Engineer: What is the starting design, and how does it sit on its target?

Analyst: It is a 120-residue nanobody with no reliably predicted position on the target, a bacterial DUF3892 domain-containing protein. Every structure and outcome here comes from computation, with no experiment behind it.

Engineer: The target sequence is: MTVRIYQVHMEGGEEHEHIAEVAWVNVADPNEKGTSSRSGMVQWLEEAPSHRAIVSDGMSSVEVGVVNATPKYLRTHADGKWTNNLLALPRY

The starting nanobody is: QVKLQQSGGGLVQPGGSLRLSCAASESISGIVSRGWYRQAPGNQRELVATISSDGSTNYADSVKGRFTISRDNAKNTVYLQMNNLEPGDTAVYYCNLRQEKYSGLYRNYWGQGTQVTVSS

A model of the two together, with the target as the first chain:
């Protein structure tokens, strides 16, 4: 199952580790959408390799991964490098 | 498709009482919480009260002691009893259900909104 993250909620700062919640939609079913805390999304992504999250502008997408920190947090990556696409999303 | 149907709002004088209801059209598995939010013109939507699946409750400081959240699981319904109402309680009230459909992912369901007006 792949979800698209389309908004972020920031707490305590403006860096990746300050993403506290994300809004998601199922890419296979646009009527299936909701939210997740940072820890909930990390848990879901780590539960199965088939669980995937992306950021997309409709033409291209980048994959969301888990940064192995304390606590773990979310960041996009492409071509073996971390990227900043989550921070460019609309806030809620 | 699950729908949340709200009822029970209206116009009331200061010191009065109202009871809001929110009924789901069908039983939903994996509900982790039910709640009430409100939004006054020009303000962001704010939390009023929640009731978790284990029965524990949480209230905004501005409503503690005046508002009581409750539920009837057999009727798929959540209630908000609002006592000693004040003009500052004037807002559109929205019910919310949070479903943990996938581990760590929550789906949110929202009611249509109900106007509560407290005015002399």
């Amino acid at each position: 199952m792949t979800v698209r993250i389309y908004q972020v909620h920031m707490e305590g700062g403006e860096e990746h580790e300050h993403i506290a919640e994300v809004a998601w939609v199922n890419v296979a079913d646009p009527n299936e959408k909701g939210t997740s805390s940072r820890s909930g999304m990390v848990q879901w992504l780590e539960e199965a390799p088939s669980h995937r999250a992306i950021v997309s502008d409709g033409m291209s997408s980048v994959e969301v991964g888990v940064v192995n920190a304390t606590p773990k947090y979310l960041r996009t990556h492409a071509d073996g490098k971390w990227t900043n696409n989550l921070l460019a999303l609309p806030r809620y | 498709q699950v729908k949340l149907q709200q009822s029970g709002g209206g116009l009331v004088q200061p010191g009065g009482s109202l009871r809001l209801s929110c009924a789901a059209s069908e039983s939903i598995s994996g509900i982790v919480s039910r709640g009430w939010y409100r939004q006054a013109p020009g303000n962001q939507r704010e939390l009023v009260a929640t009731i978790s699946s284990d029965g524990s409750t949480n209230y905004a400081d501005s409503v503690k002691g005046r508002f009581t959240i409750s539920r009837d699981n057999a009727k798929n319904t959540v209630y908000l009893q609002m006592n000693n109402l004040e003009p500052g309680d004037t807002a559109v009230y929205y019910c919310n259900l949070r479903q943990e459909k996938y581990s760590g992912l929550y789906r949110n369901y929202w009611g249509q909104g109900t106007q509560v007006t407290v005015s002399s």

Numbering runs sequentially along each chain. What does R98H+L105W, in the binder's CDR3 loop, do?

Analyst: It is predicted to diminish binding. The binder trades a positive arginine for histidine and a leucine for bulky tryptophan, but neither version has a dependable pose, so contacts cannot explain the drop.

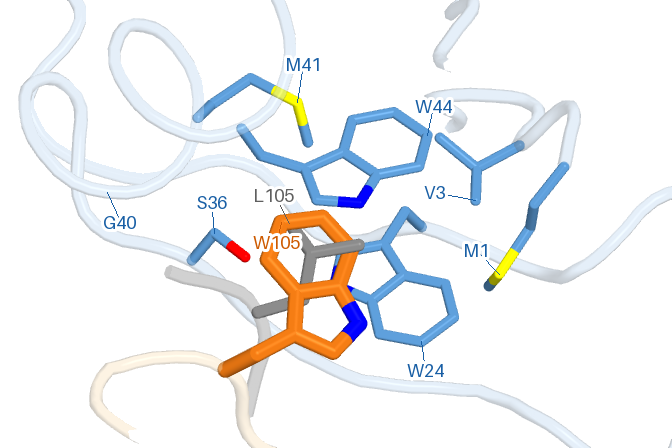
L105W near target Trp24, Met41 and Trp44, with the old side chain gray, the new one orange and target residues blue. The close-ups each come from a single predicted structure, whose polar contacts are dashed; the text counts only contacts that most of the models share.

Engineer: What about L105W alone?

Analyst: Predicted affinity decreases. The larger ring is unfavorable even with binder Arg98 intact, though the placement is too uncertain to say why.

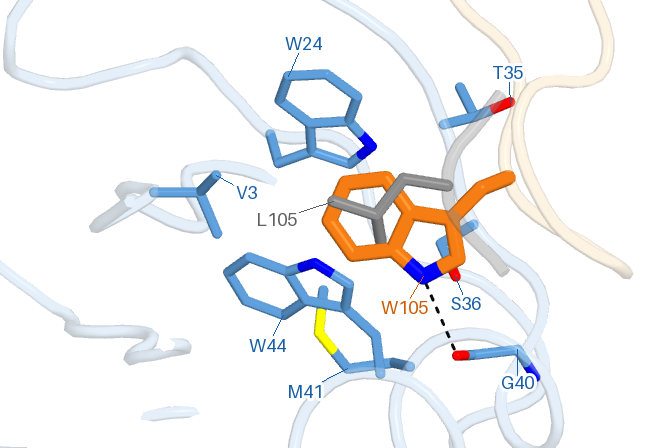
L105W with target Trp24, Met41 and Trp44.

Engineer: How does Y102E+Y106S fare?

Analyst: This candidate is predicted to diminish binding. Two aromatic rings in CDR3 give way to an acid and a small hydroxyl side chain. No clear pose emerges, and neither edit can be singled out.

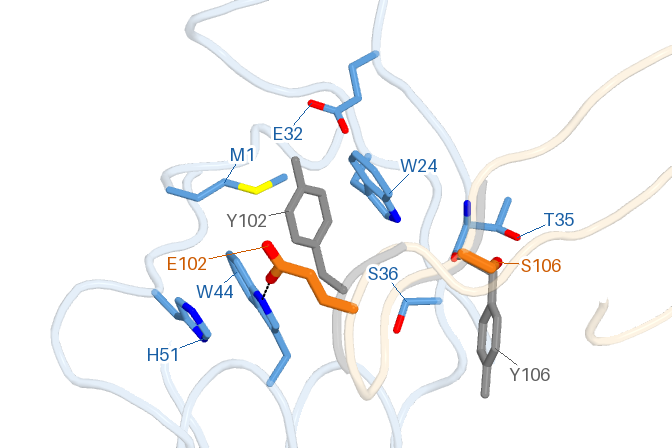
Y102E+Y106S with target Trp24, Glu32 and Thr35.

Engineer: And L105S+Y106T?

Analyst: Predicted affinity decreases here too. Two small polar residues leave the loop less hydrophobic surface to bury, but without a settled pose that is only a possible reason.

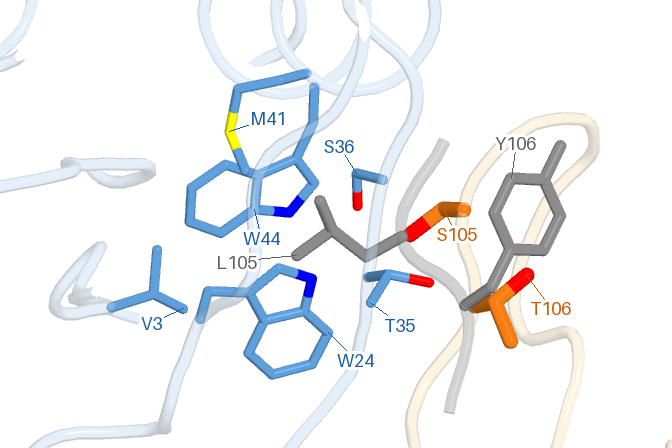
L105S+Y106T with target Trp24, Thr35 and Met41.

Engineer: What happens with G104R+L105H?

Analyst: The pair is predicted to diminish binding. It replaces a flexible glycine and a hydrophobic leucine with larger polar residues, and the nanobody's position remains unresolved.

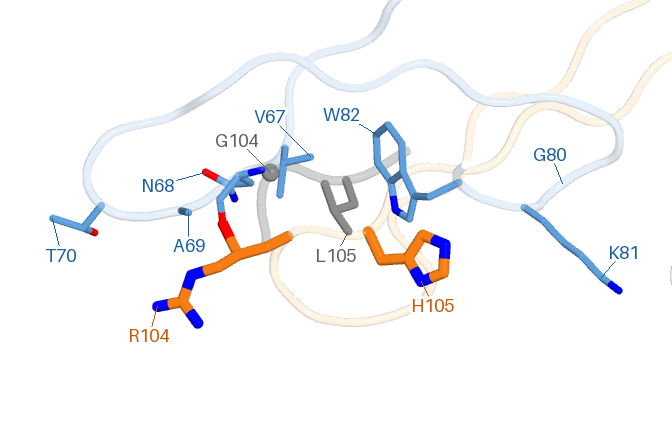
G104R+L105H with target Asn68, Lys81 and Trp82, the old binder laid onto the new pose.

Engineer: What does L105F+Y106Q give?

Analyst: A decrease in predicted affinity. Phenylalanine keeps binder position 105 hydrophobic while glutamine removes the neighboring ring, but there are no trustworthy contacts to separate their effects. The starting design is still the current lead.

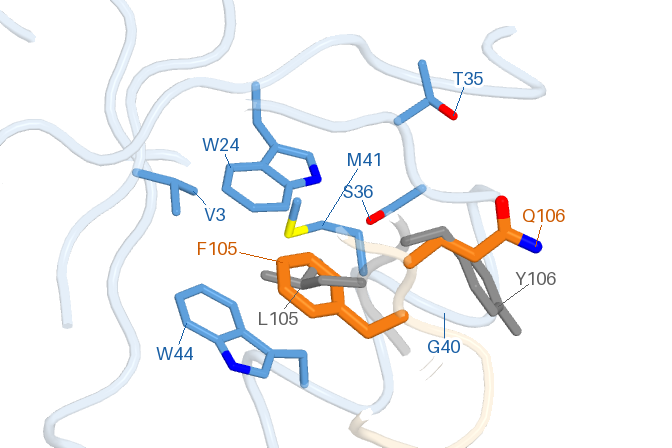
L105F+Y106Q with target Trp24, Thr35 and Trp44.

Engineer: How about Y106D alone?

Analyst: It is predicted to boost binding greatly and becomes the current lead. A well-defined pose appears, in which binder Asp106 makes a backbone-to-backbone hydrogen bond with target Thr35 and another backbone hydrogen bond to target Trp24.

Because these bonds use the main chain, I infer that removing tyrosine may let CDR3 lie against the target's strand. Serine, threonine and glutamine also remove that ring, but each comes with an edit at binder position 102 or 105 that could mask a benefit.

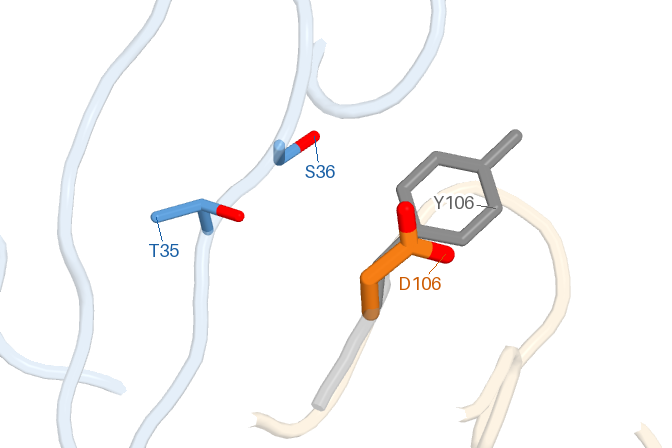
Y106D with target Thr35 and Ser36.

Engineer: On that background, what does S103N+N108I do?

Analyst: Predicted affinity increases, and both edits join the current lead. Binder Ser103 hydrogen-bonds to target Gln43. The longer Asn103 bonds to both Gln43 and Glu47 on the target's helix and rests against them.

Binder Ile108 keeps asparagine's backbone bond to target Lys33 and its contact with Gly34, while replacing a hydrogen bond to Thr35 with packing. Either edit could supply the gain, which comes despite the loss of binder Arg98's salt bridge to target Glu21 and binder Asp106's bond to target Trp24.

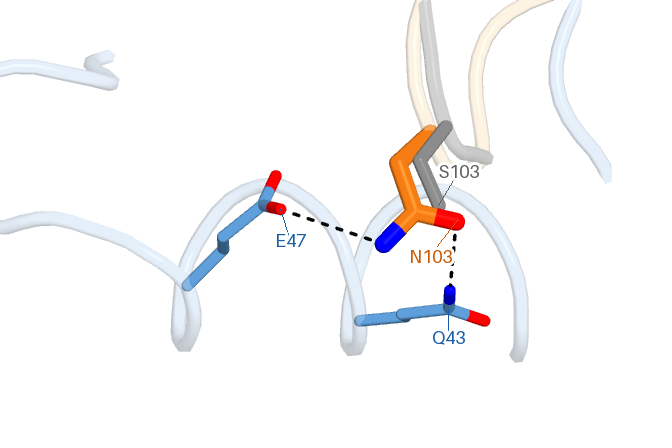
S103N with target Gln43 and Glu47.

Engineer: What is the effect of L105V?

Analyst: Predicted affinity decreases sharply. In the current lead, binder Leu105 nestles against target Trp24, Met41 and Trp44, a hydrophobic cluster spanning strand and helix. With valine, the pose becomes unreliable. Valine is shorter and branches closer to the backbone, so the site probably needs leucine's shape as well as its hydrophobicity.

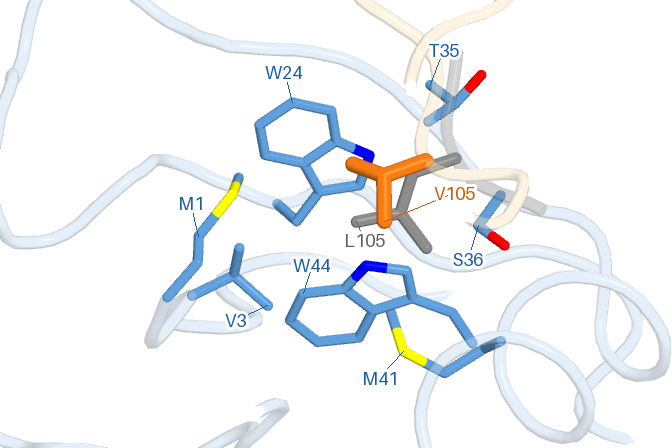
L105V laid onto the earlier design's pose, with target Trp24, Met41 and Trp44.

Engineer: And R107D+I108S?

Analyst: That is predicted to diminish binding severely. Binder Arg107 hydrogen-bonds to the backbone of target Asn31 and lies against Glu32, while binder Ile108 covers target Gly34 and Thr35. The candidate has no dependable pose. Aspartate may be repelled by target Glu32, and serine offers little packing surface, but their shares are unknown.

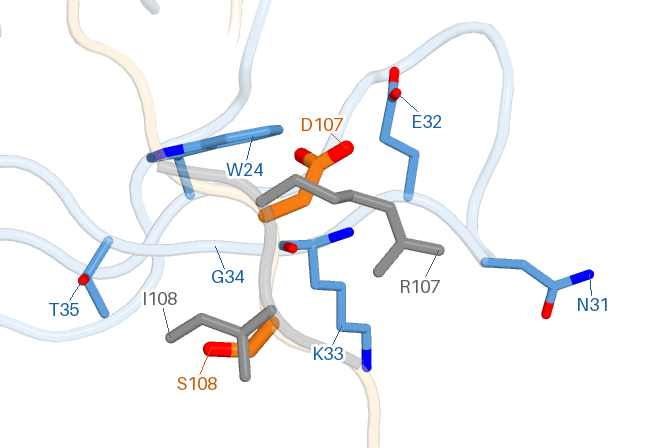
R107D+I108S laid onto the earlier design's pose, with target Asn31, Glu32, Gly34 and Thr35.

Engineer: Where does R98Q+G104I come out?

Analyst: With a large decrease in predicted affinity. Binder Arg98 hydrogen-bonds to target Thr35, and the backbone of binder Gly104 bonds to target Ser36. After the edits, the binding position is uncertain. Glutamine may lack arginine's reach, or isoleucine may crowd a spot suited to glycine.

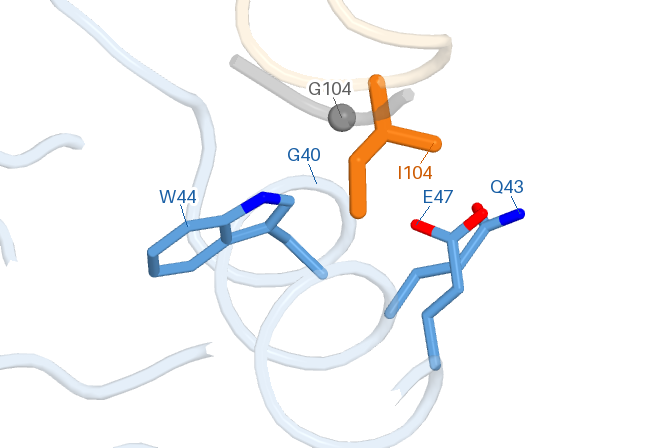
G104I with target Gly40, Gln43 and Trp44.

Engineer: What about G104H?

Analyst: It is predicted to diminish binding steeply. Binder His104 retains the backbone bond to target Ser36, presses against Gly40, Gln43 and Trp44, and hydrogen-bonds to Gln43. Meanwhile, binder Asn103 loses its own bond to that glutamine.

The contacts alone don't explain so large a drop. A side chain here may strain the loop or crowd the helix, which would also fit the arginine and isoleucine candidates.

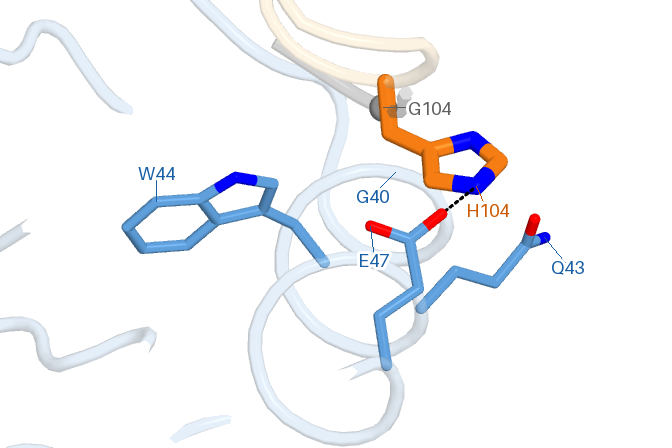
G104H with target Gly40, Gln43, Trp44 and Glu47.

Engineer: How does L105Y do?

Analyst: Predicted affinity decreases substantially. Binder Leu105's fit against target Trp24, Met41 and Trp44 gives way to an uncertain pose. Tyrosine brings a rigid ring and a polar hydroxyl to that hydrophobic cluster. Taken with valine and tryptophan, this suggests the site is selective about size and shape.

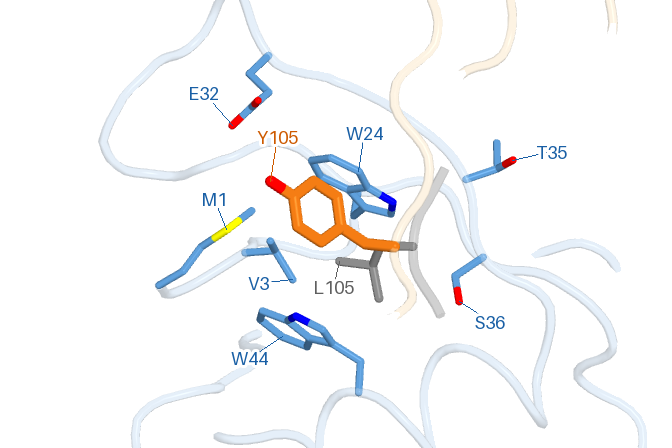
L105Y laid onto the earlier design's pose, with target Trp24 and Trp44.

Engineer: What does I108R change?

Analyst: It is predicted to diminish binding by a wide margin. Binder Ile108 pairs its backbone with target Lys33 and packs against Gly34 and Thr35, whereas the arginine version has no clear placement. Both asparagine and isoleucine support a pose, so polarity alone is an unlikely cause. Arginine's length, or its charge near target Lys33, may be the obstacle.

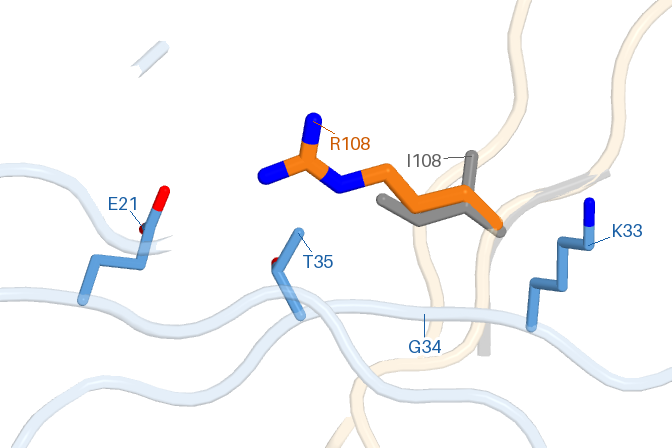
I108R laid onto the earlier design's pose, with target Glu21, Lys33, Gly34 and Thr35.

Engineer: And Y102K+R107W?

Analyst: Predicted affinity decreases sharply. Binder Tyr102 lies against target Met1, Trp24 and Glu32 and hydrogen-bonds to Glu32, while binder Arg107 contacts target Asn31 and Glu32. The candidate loses that defined pose. Lysine could complement the glutamate's charge but lacks tyrosine's flat face, and tryptophan may be too wide for its spot. Either could be responsible.

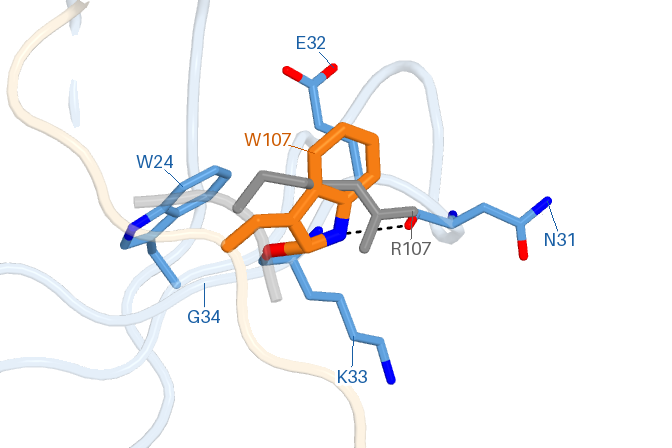
R107W with target Trp24, Asn31 and Glu32.

Engineer: What comes of D106Q+R107V?

Analyst: It is predicted to boost binding, and both edits enter the current lead. Binder Gln106 keeps the backbone pairing with target Thr35, so that bond does not require aspartate's charge. Binder Val107 gives up arginine's bond to target Asn31, stays against Glu32 and adds packing on Trp24.

A compact hydrophobic group plausibly suits that tryptophan, though the edits aren't separated. Glutamine's fit here also suggests that L105F may be the liability in the earlier L105F+Y106Q.

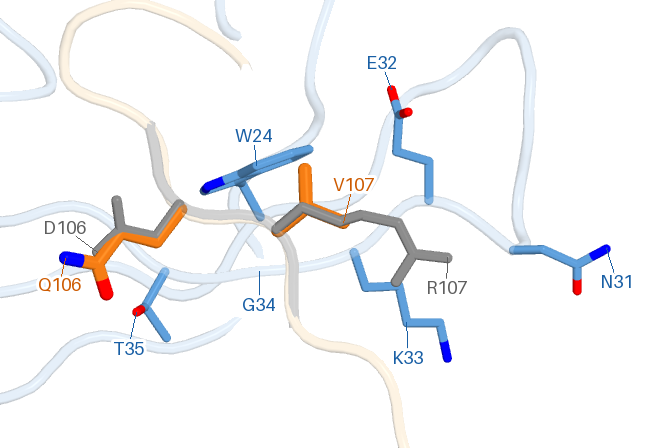
D106Q+R107V with target Trp24, Glu32 and Thr35.

Engineer: How does Y102I+I108N compare with that?

Analyst: Predicted affinity decreases heavily. Binder Tyr102's contacts with target Met1, Trp24 and Glu32, and binder Ile108's with target Lys33 and Gly34, give way to an unresolved pose. Asn108 is compatible with a pose in an earlier lead, so I suspect the loss of tyrosine's ring and hydroxyl, although this pair cannot prove it.

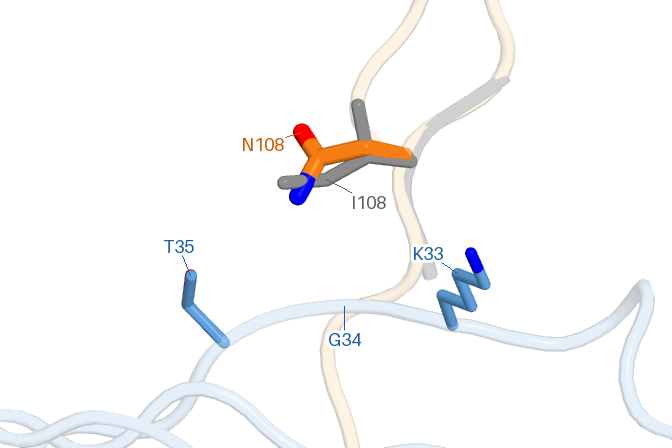
I108N laid onto the earlier design's pose, with target Lys33, Gly34 and Thr35.

Engineer: What about Y102W+V107G?

Analyst: This candidate is predicted to diminish binding greatly. Binder Tyr102 and Val107 both touch target Trp24 and Glu32, and changing them together leaves no reliable pose. Tryptophan stays aromatic but lacks tyrosine's hydroxyl, while glycine removes valine's packing and loosens the backbone. Either change might undo the fit.

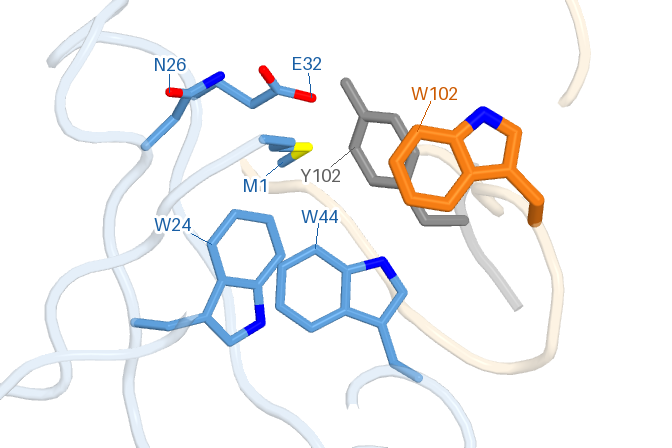
Y102W with target Met1, Trp24 and Glu32.

Engineer: And L105Y, now alongside binder Gln106 and Val107?

Analyst: Again, predicted affinity decreases steeply. Binder Leu105 still sits against target Trp24, Met41 and Trp44, and with tyrosine the placement again becomes doubtful. The same result on two backgrounds points to a preference of the site itself.

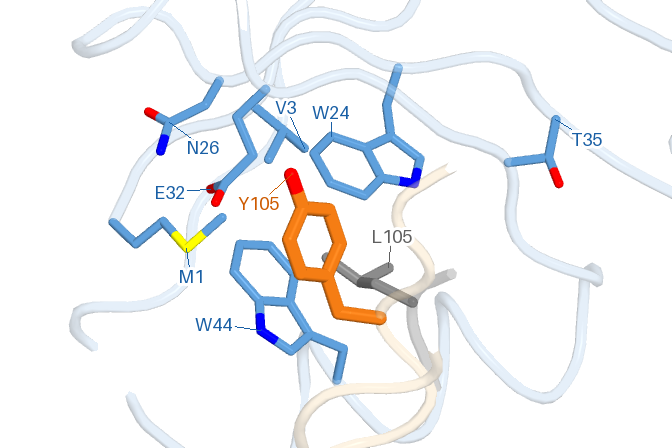
L105Y laid onto the earlier design's pose, with target Met1, Trp24 and Trp44.

Engineer: Which design is best overall?

Analyst: The current lead, which differs from the start by S103N+Y106Q+R107V+N108I. Its predicted binding is far stronger, and its modelled interface is well defined.

Its sequence is: QVKLQQSGGGLVQPGGSLRLSCAASESISGIVSRGWYRQAPGNQRELVATISSDGSTNYADSVKGRFTISRDNAKNTVYLQMNNLEPGDTAVYYCNLRQEKYNGLQVIYWGQGTQVTVSS

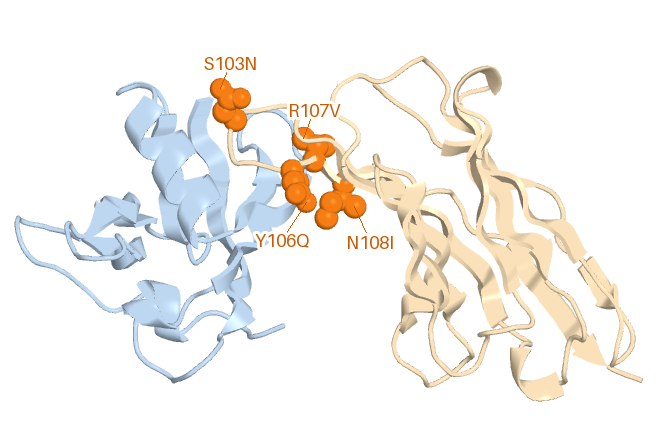
The whole final complex, with the target pale blue, the binder pale orange and side chains that differ from the start as orange spheres.

Engineer: So what does this target want from a binder?

Analyst: The predictions favor a CDR3 that runs along the target's strand, with backbone hydrogen bonds from binder Gly104, Gln106 and Ile108 to target Ser36, Thr35 and Lys33, respectively. They favor glycine at binder position 104, glutamine or aspartate over tyrosine at 106, and a modest, uncharged side chain such as isoleucine at 108.

The clearest side-chain preference is binder Leu105, against target Trp24, Met41 and Trp44. Binder Tyr102 and Val107 add packing around target Trp24 and Glu32, though their support comes from paired edits. Polar contacts complete the site: binder Arg98 hydrogen-bonds to target Thr35, binder Asn103 to target Glu47, and binder Tyr102 to target Glu32, which also forms a salt bridge with binder Lys101.

On the binder, the predictions argue against bulk at 104, valine or aromatic rings at 105, and arginine at 108. More tentatively, they discourage replacing Tyr102 or putting aspartate, tryptophan or glycine at 107.